Designing a minibinder against the protease Prp

A cysteine on a helix, with two serines close by, is the landmark of this binding site. The target is the ribosomal processing cysteine protease Prp from unclassified Candidatus Riflebacteria, possibly one domain of the full protein.

Target sequence: MIQVDFTDDGNAVCLRVTGHSCLADKGSDIVCSAVSALIQTFAGGVESELQAALSGHLDSGDCNIRVQVDESHKQALRAIFKVFKFGFRKIASSYPEQVKLN

Starting minibinder, 93 residues: NNFHRSEDEDGYYGMADFNAESVLRAAFLLIRIGAREFRDDPKVQRAARRYRRKLRRIEEEGKRKPISKKKILLVVARFFLALAAAVLRREAQ

Predicted starting complex, target first:
């Protein structure tokens, strides 16, 4: 089961994703593919659009991304954060045996 | 403060592990999810139609040549940035 955690400590927003889906064979699992696409586009999006400072790691079964931006970009970061949290929430509601949003 | 991404990583964030059809179907799912949530936002609906069309072209090209998963991810990124713009518009009202 994939566990997804979004947190906001006032200075940074954090995305943590752990685990794997067993819906299908590795490589053809649409849930794992969708989760991976969300992770990659979140990280790339905040870097390219907000010049965000990223820290943490992307490993198999353990993703931990901490995002910091200048004060001028914090409203945009909150909007991006809400949209990606919504994306994970919809995957979790569609595939509740494979993904849990905490 | 380094962001580490392992080259030998398997599983759900190593896109090399996923076949192009799986990534493409995931991209269509993500656009559908966003379009449903913002169904009353005309700019999101136009973006959803544009990016679905781009995904269909990528799928059609895949009959003759390998599909670029990076092109698919770019479509997803652009669509989700359009969703973020929609959130900002709602908050400005």

The binder's long N-terminal loop runs along the target's Leu54 to Gly61 stretch and past that cysteine, Cys32, while binder helices 1 and 3 rest against the target's helices. All structures and binding outcomes here are computed rather than measured. Each trial makes swaps in the parent sequence, the best binder so far.

1. Should V87Q be considered a predicted downgrade from the parent sequence? Prediction: No, a large upgrade. On helix 3, Val87 touches the target's Ala79 and Val83. Glutamine keeps both and reaches the target's Lys82, while binder Phe38 also settles against Val83. A longer side chain with a polar tip probably suits this border between nonpolar and charged surface. V87Q is carried forward.

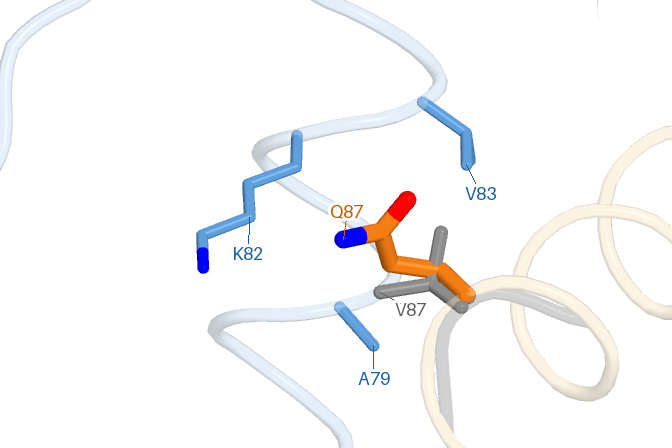
V87Q with the old side chain in gray, the new one in orange, and target Ala79, Lys82 and Val83 in blue. Throughout, dashed lines are the polar contacts of just the one model drawn; the text goes by what most predictions agree on, which may be fewer bonds.

2. Do Y12F and L73V reduce predicted binding? Prediction: Yes, they reduce it. Loop residue Tyr12 lies against the target's His20, Lys26, Cys32 and Ser60 and hydrogen-bonds to its Ser21 backbone. Phenylalanine, lacking the hydroxyl, sits by target Gln40 instead. On helix 3, the shorter Val73 gives up leucine's packing against target Ala37 and Thr41. Either swap could be responsible.

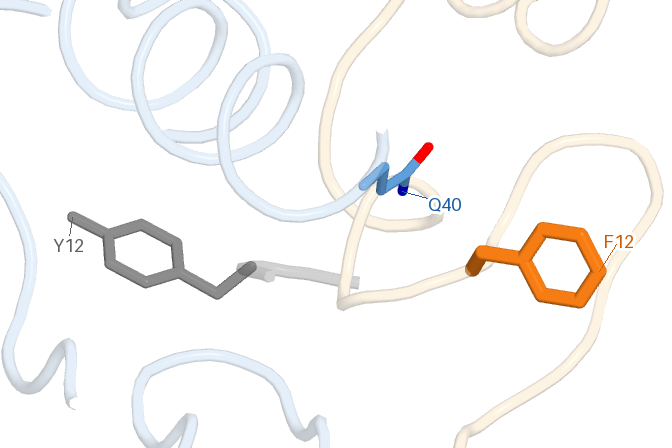
Y12F near target Gln40, with the old binder laid onto the new pose.

3. If Y13R and S22P were adopted, would they be worth keeping? Prediction: No, modelled binding declines sharply. Arginine at loop position 13 makes backbone hydrogen bonds but loses tyrosine's packing against target Val17, Val35, Ile39 and Gly61, a nonpolar patch unlikely to welcome a charge. On helix 1, proline cannot donate the hydrogen bonds that Ser22 makes to the target's Gly27 and Ser28 backbone.

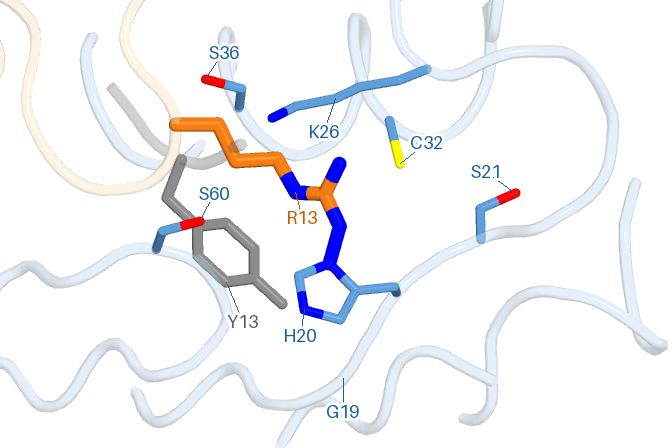
Y13R among target residues including His20, Cys32, Ser36 and Ser60.

4. Are E9Q and V76Y together a predicted gain in affinity? Prediction: No, they greatly reduce it. Loop position 9 has little contact either way. On helix 3, Tyr76 keeps valine's contact with target Thr41 and adds Leu38, but binder Leu73 and Ala77 lose Thr41, and binder Phe80 leaves Leu38. The ring may be displacing its neighbors.

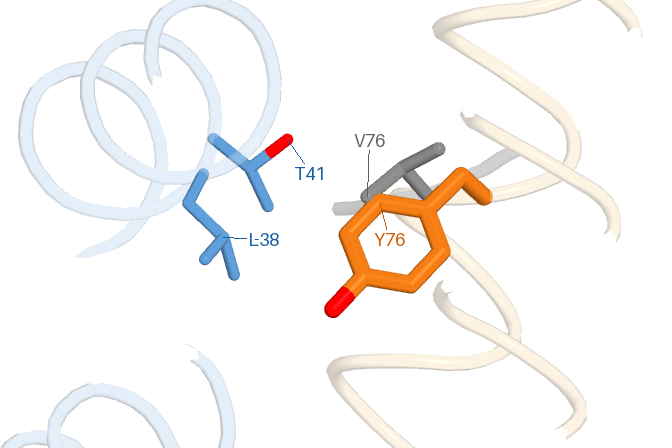
V76Y beside target Leu38 and Thr41.

5. Is L73F expected to be a downgrade? Prediction: Yes, a large one. Binder Leu73 spans target Ala37 and Thr41, whereas phenylalanine holds only Ala37. Binder Phe18, Ser22 and Ala84 each lose a contact too, suggesting that a rigid ring between these helices shifts the wider interface.

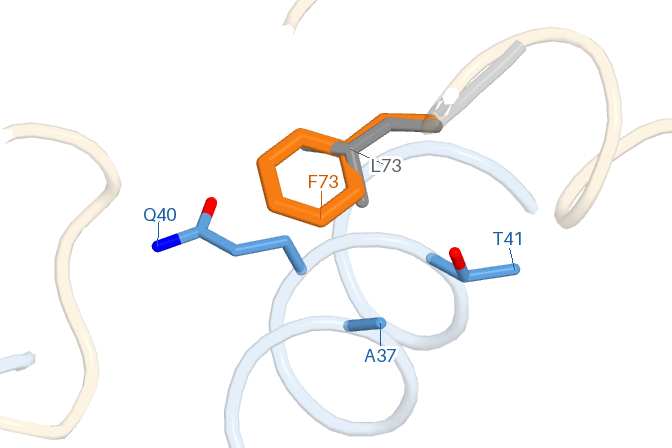
L73F beside target Ala37, Gln40 and Thr41.

6. Do F3L, H4Y and V76A reduce modelled binding? Prediction: Yes, greatly. In the binder loop, Leu3 no longer reaches target Ile65, and Tyr4 loses histidine's backbone hydrogen bonds with target Gly56 and Leu58. Binder Ala76 only grazes target Thr41. All three positions lose contact, so none can be singled out.

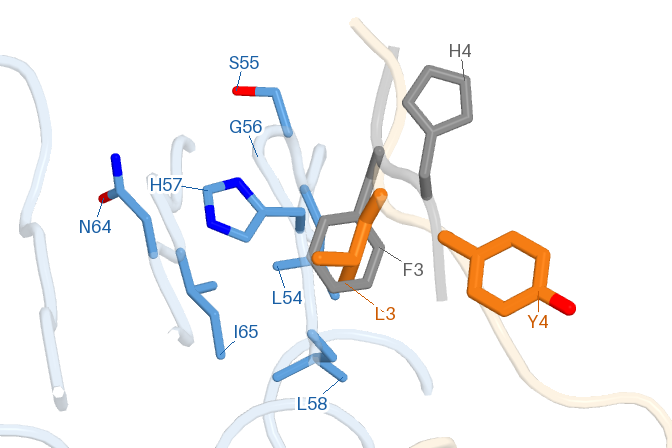
F3L and H4Y along target Leu54 to Leu58, Asn64 and Ile65.

7. Would A26F and L81F be worth keeping? Prediction: No, computed binding falls steeply. Ala26 on helix 1 sits against target Ser33 and Ala34, and Leu81 on helix 3 against target Glu49 and Ile80. The variant cannot be placed reliably, so its contacts are unknown. A ring may simply not fit where alanine's methyl group does.

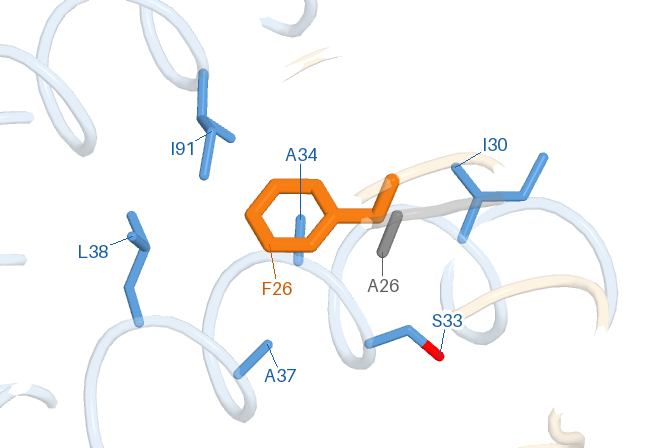
A26F with target residues including Ser33, Ala34 and Ala37.

8. Do N19Q, S22D and E37R bring a predicted gain in affinity? Prediction: No, they reduce it. Loop residue Asn19 hydrogen-bonds to target Gly27, which glutamine merely brushes. Binder Asp22 keeps the bond to target Ser28 but also loses Gly27. Binder position 37 touches target Phe86 with either charge, so the loosened hold on Gly27 seems the likelier cause.

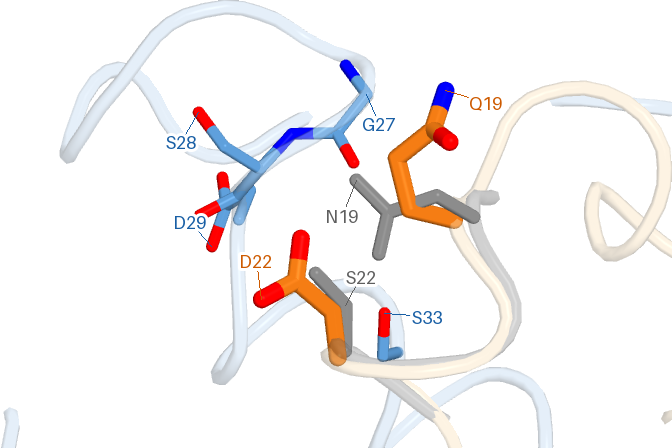
S22D and N19Q near target Gly27, Ser28, Asp29 and Ser33.

9. Should the R5F, A26L and E91K variant count as a predicted downgrade? Prediction: Yes, a severe one. The swaps remove salt bridges from binder Arg5 to target Glu47 and from binder Glu91 to target Lys82, and again enlarge binder Ala26. No dependable pose emerges, leaving lost charge pairing and crowding as possible causes.

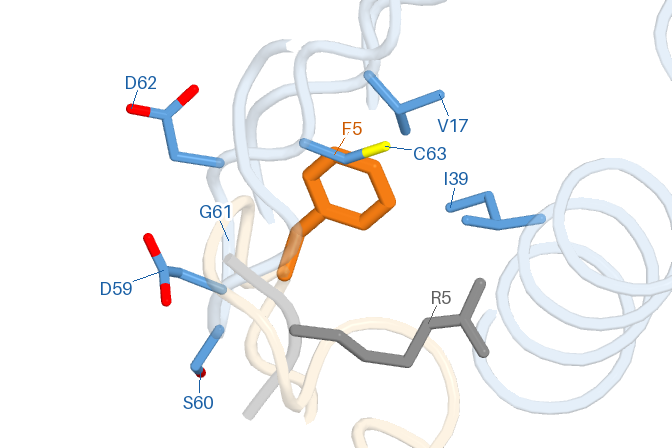
R5F laid onto the earlier design's pose, near target residues including Val17, Ile39 and Asp59.

10. Do M15F and F18Q reduce predicted binding? Prediction: No, they increase it. Loop residue Met15 touches target Ser36 and Gln40. Phenylalanine reaches a largely nonpolar pocket that includes target Ile2, Val17, Val35 and Ile39, and its backbone bonds to target Ser36, Ser60 and Gly61. Binder Gln18 trades some of the old ring's packing for hydrogen bonds to target Ser28, Asp29 and Ser33. Both burial and polar pairing may help, despite a lost salt bridge from binder Asp17 to target Lys26. Both swaps are carried forward.

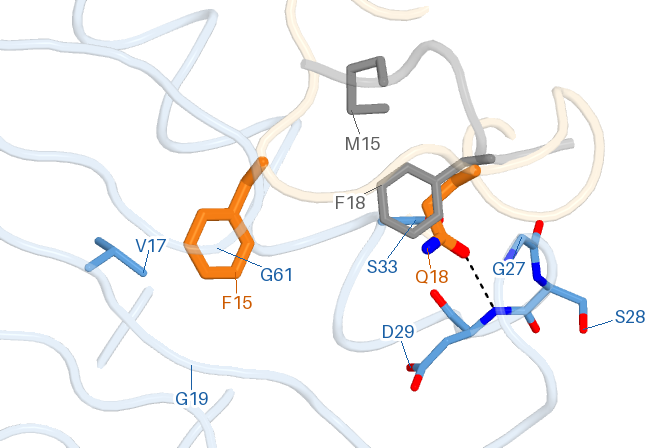
M15F and F18Q near target residues including Val17, Ser28, Ser33 and Gly61, with the old binder laid onto the new pose.

11. If R36K were adopted, would it be worth keeping? Prediction: Not especially; modelled binding barely changes. Neither side chain at this helix 1 position makes lasting contact with the target, and the charge is conserved. The parent sequence stays.

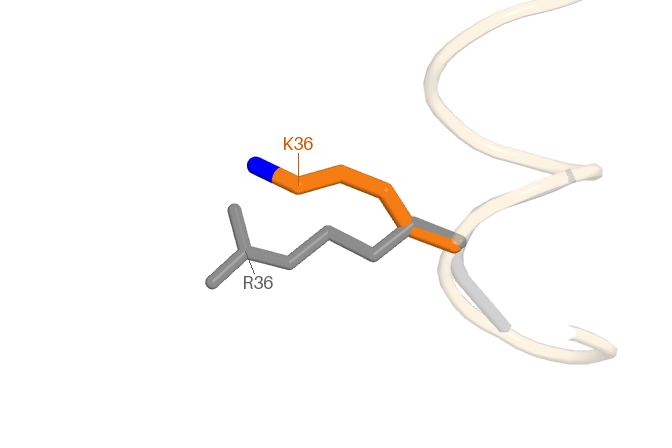
R36K, with no target residue close enough to draw.

12. Is A77Y a predicted gain-of-affinity swap? Prediction: No, computed affinity is about the same. On helix 3, Ala77 touches only target Thr41. Tyrosine adds target Gly45 and hydrogen bonds to Ser48 and Glu49, while binder Ser6 loses its backbone bond with target Leu58. The new bonds may do little more than replace bonds to water. The swap is not kept.

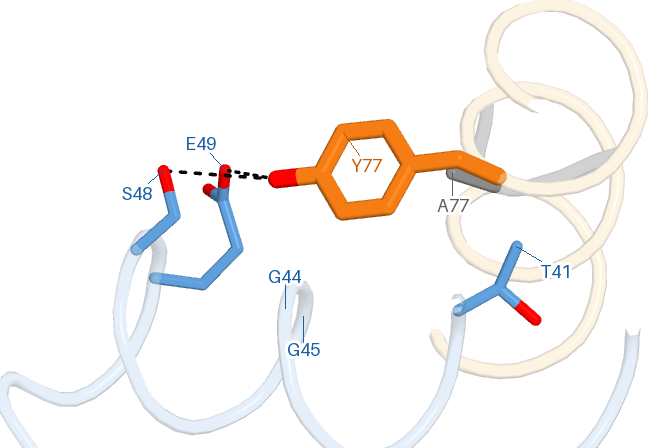
A77Y beside target Thr41, Gly44, Gly45, Ser48 and Glu49.

13. Is S6E with R36K expected to be a downgrade? Prediction: No, essentially a lateral move. Glutamate loses the hydrogen bonds from loop residue Ser6 to target Leu58 and Asp59, and binder Lys36 stays clear of the interface. Those bonds may be dispensable, or offset by a new one from binder Ala16 to target Ser36. The parent sequence stays.

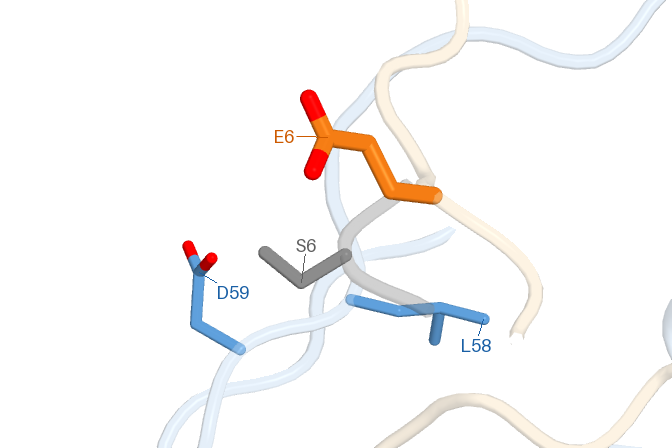
S6E near target Leu58 and Asp59.

14. Do N2K and L30I reduce computed binding? Prediction: Yes, by a wide margin. Loop position 2 keeps its backbone bond with target Gly56 and adds contact with Ser55. On helix 1, Ile30 touches target Ala34 and Leu38 as leucine does, though binder Phe38 loses target Val83. These contacts do not explain so large a drop. Isoleucine's branching near the backbone might suit the helix less well.

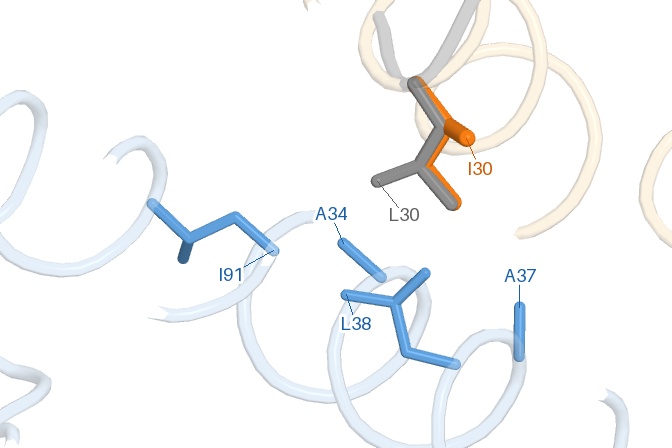
L30I beside target Ala34, Ala37, Leu38 and Ile91.

15. Would K43E, K54R and A77M be worth keeping? Prediction: Yes, modelled binding improves. Positions 43 and 54, on binder helix 2, have no stable target contact before or after. Binder Met77 extends from target Thr41 across Gly44 and Gly45, and binder Leu73 and Leu81 gain contacts too. Glycines leave a shallow surface that flexible methionine may fit better than tyrosine does, although its effect is not isolated. All three swaps are carried forward.

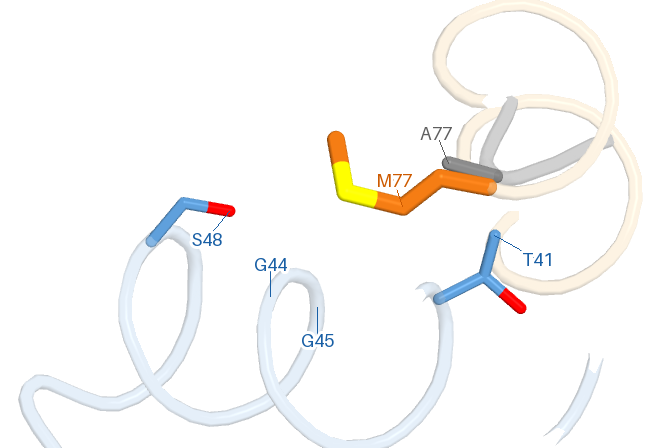
A77M beside target Thr41, Gly44, Gly45 and Ser48.

16. Do N2E and H4Q give a predicted gain in affinity? Prediction: No, it is essentially unchanged. Binder Glu2 loses asparagine's backbone bond with target Gly56. Binder Gln4 preserves the backbone pairing with target Gly56 and Leu58, which apparently does not require histidine. Neither swap is kept.

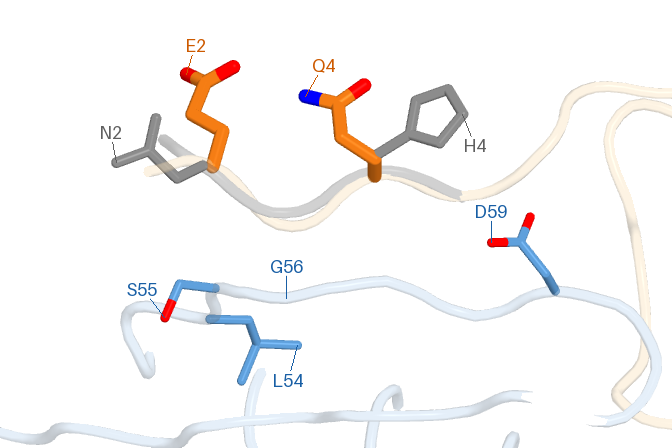
H4Q and N2E near target Leu54, Ser55, Gly56 and Asp59.

The best design comes from trial 15 and carries M15F, F18Q, K43E, K54R, A77M and V87Q. It is predicted to bind far better than the start, with a confidently modelled interface.

Final sequence: NNFHRSEDEDGYYGFADQNAESVLRAAFLLIRIGAREFRDDPEVQRAARRYRRRLRRIEEEGKRKPISKKKILLVVMRFFLALAAAQLRREAQ

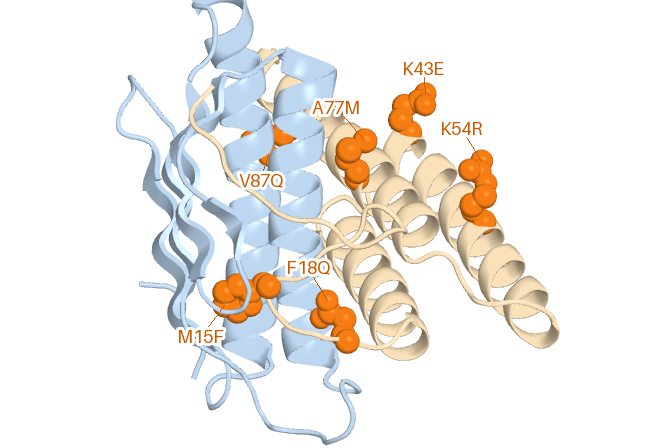
The final complex, with the target in pale blue, the binder in pale orange and side chains that differ from the start as orange spheres.

In the binder loop, the predictions favor an aromatic Phe15 in the target's Val17, Val35 and Ile39 pocket, together with a polar Gln18 beside target Ser33. They also favor keeping the binder's Phe3 packing, backbone pairing at position 4, tyrosines at 12 and 13, and hydrogen bonds from Asn19 and Ser22, though all this rests on combined swaps.

On the binder helices, they favor a small Ala26, leucines at 30 and 73, a compact Val76, a flexible Met77 and a polar-tipped Gln87, the only gain traced to a single swap. Binder Phe80 and Leu81 add nonpolar packing, while Arg5 and Glu91 supply salt bridges. The predictions argue against a phenylalanine at binder position 73 and, less directly, against bulk at 26 or 76, arginine at 13, and losing the hydrogen bonds to target Gly27.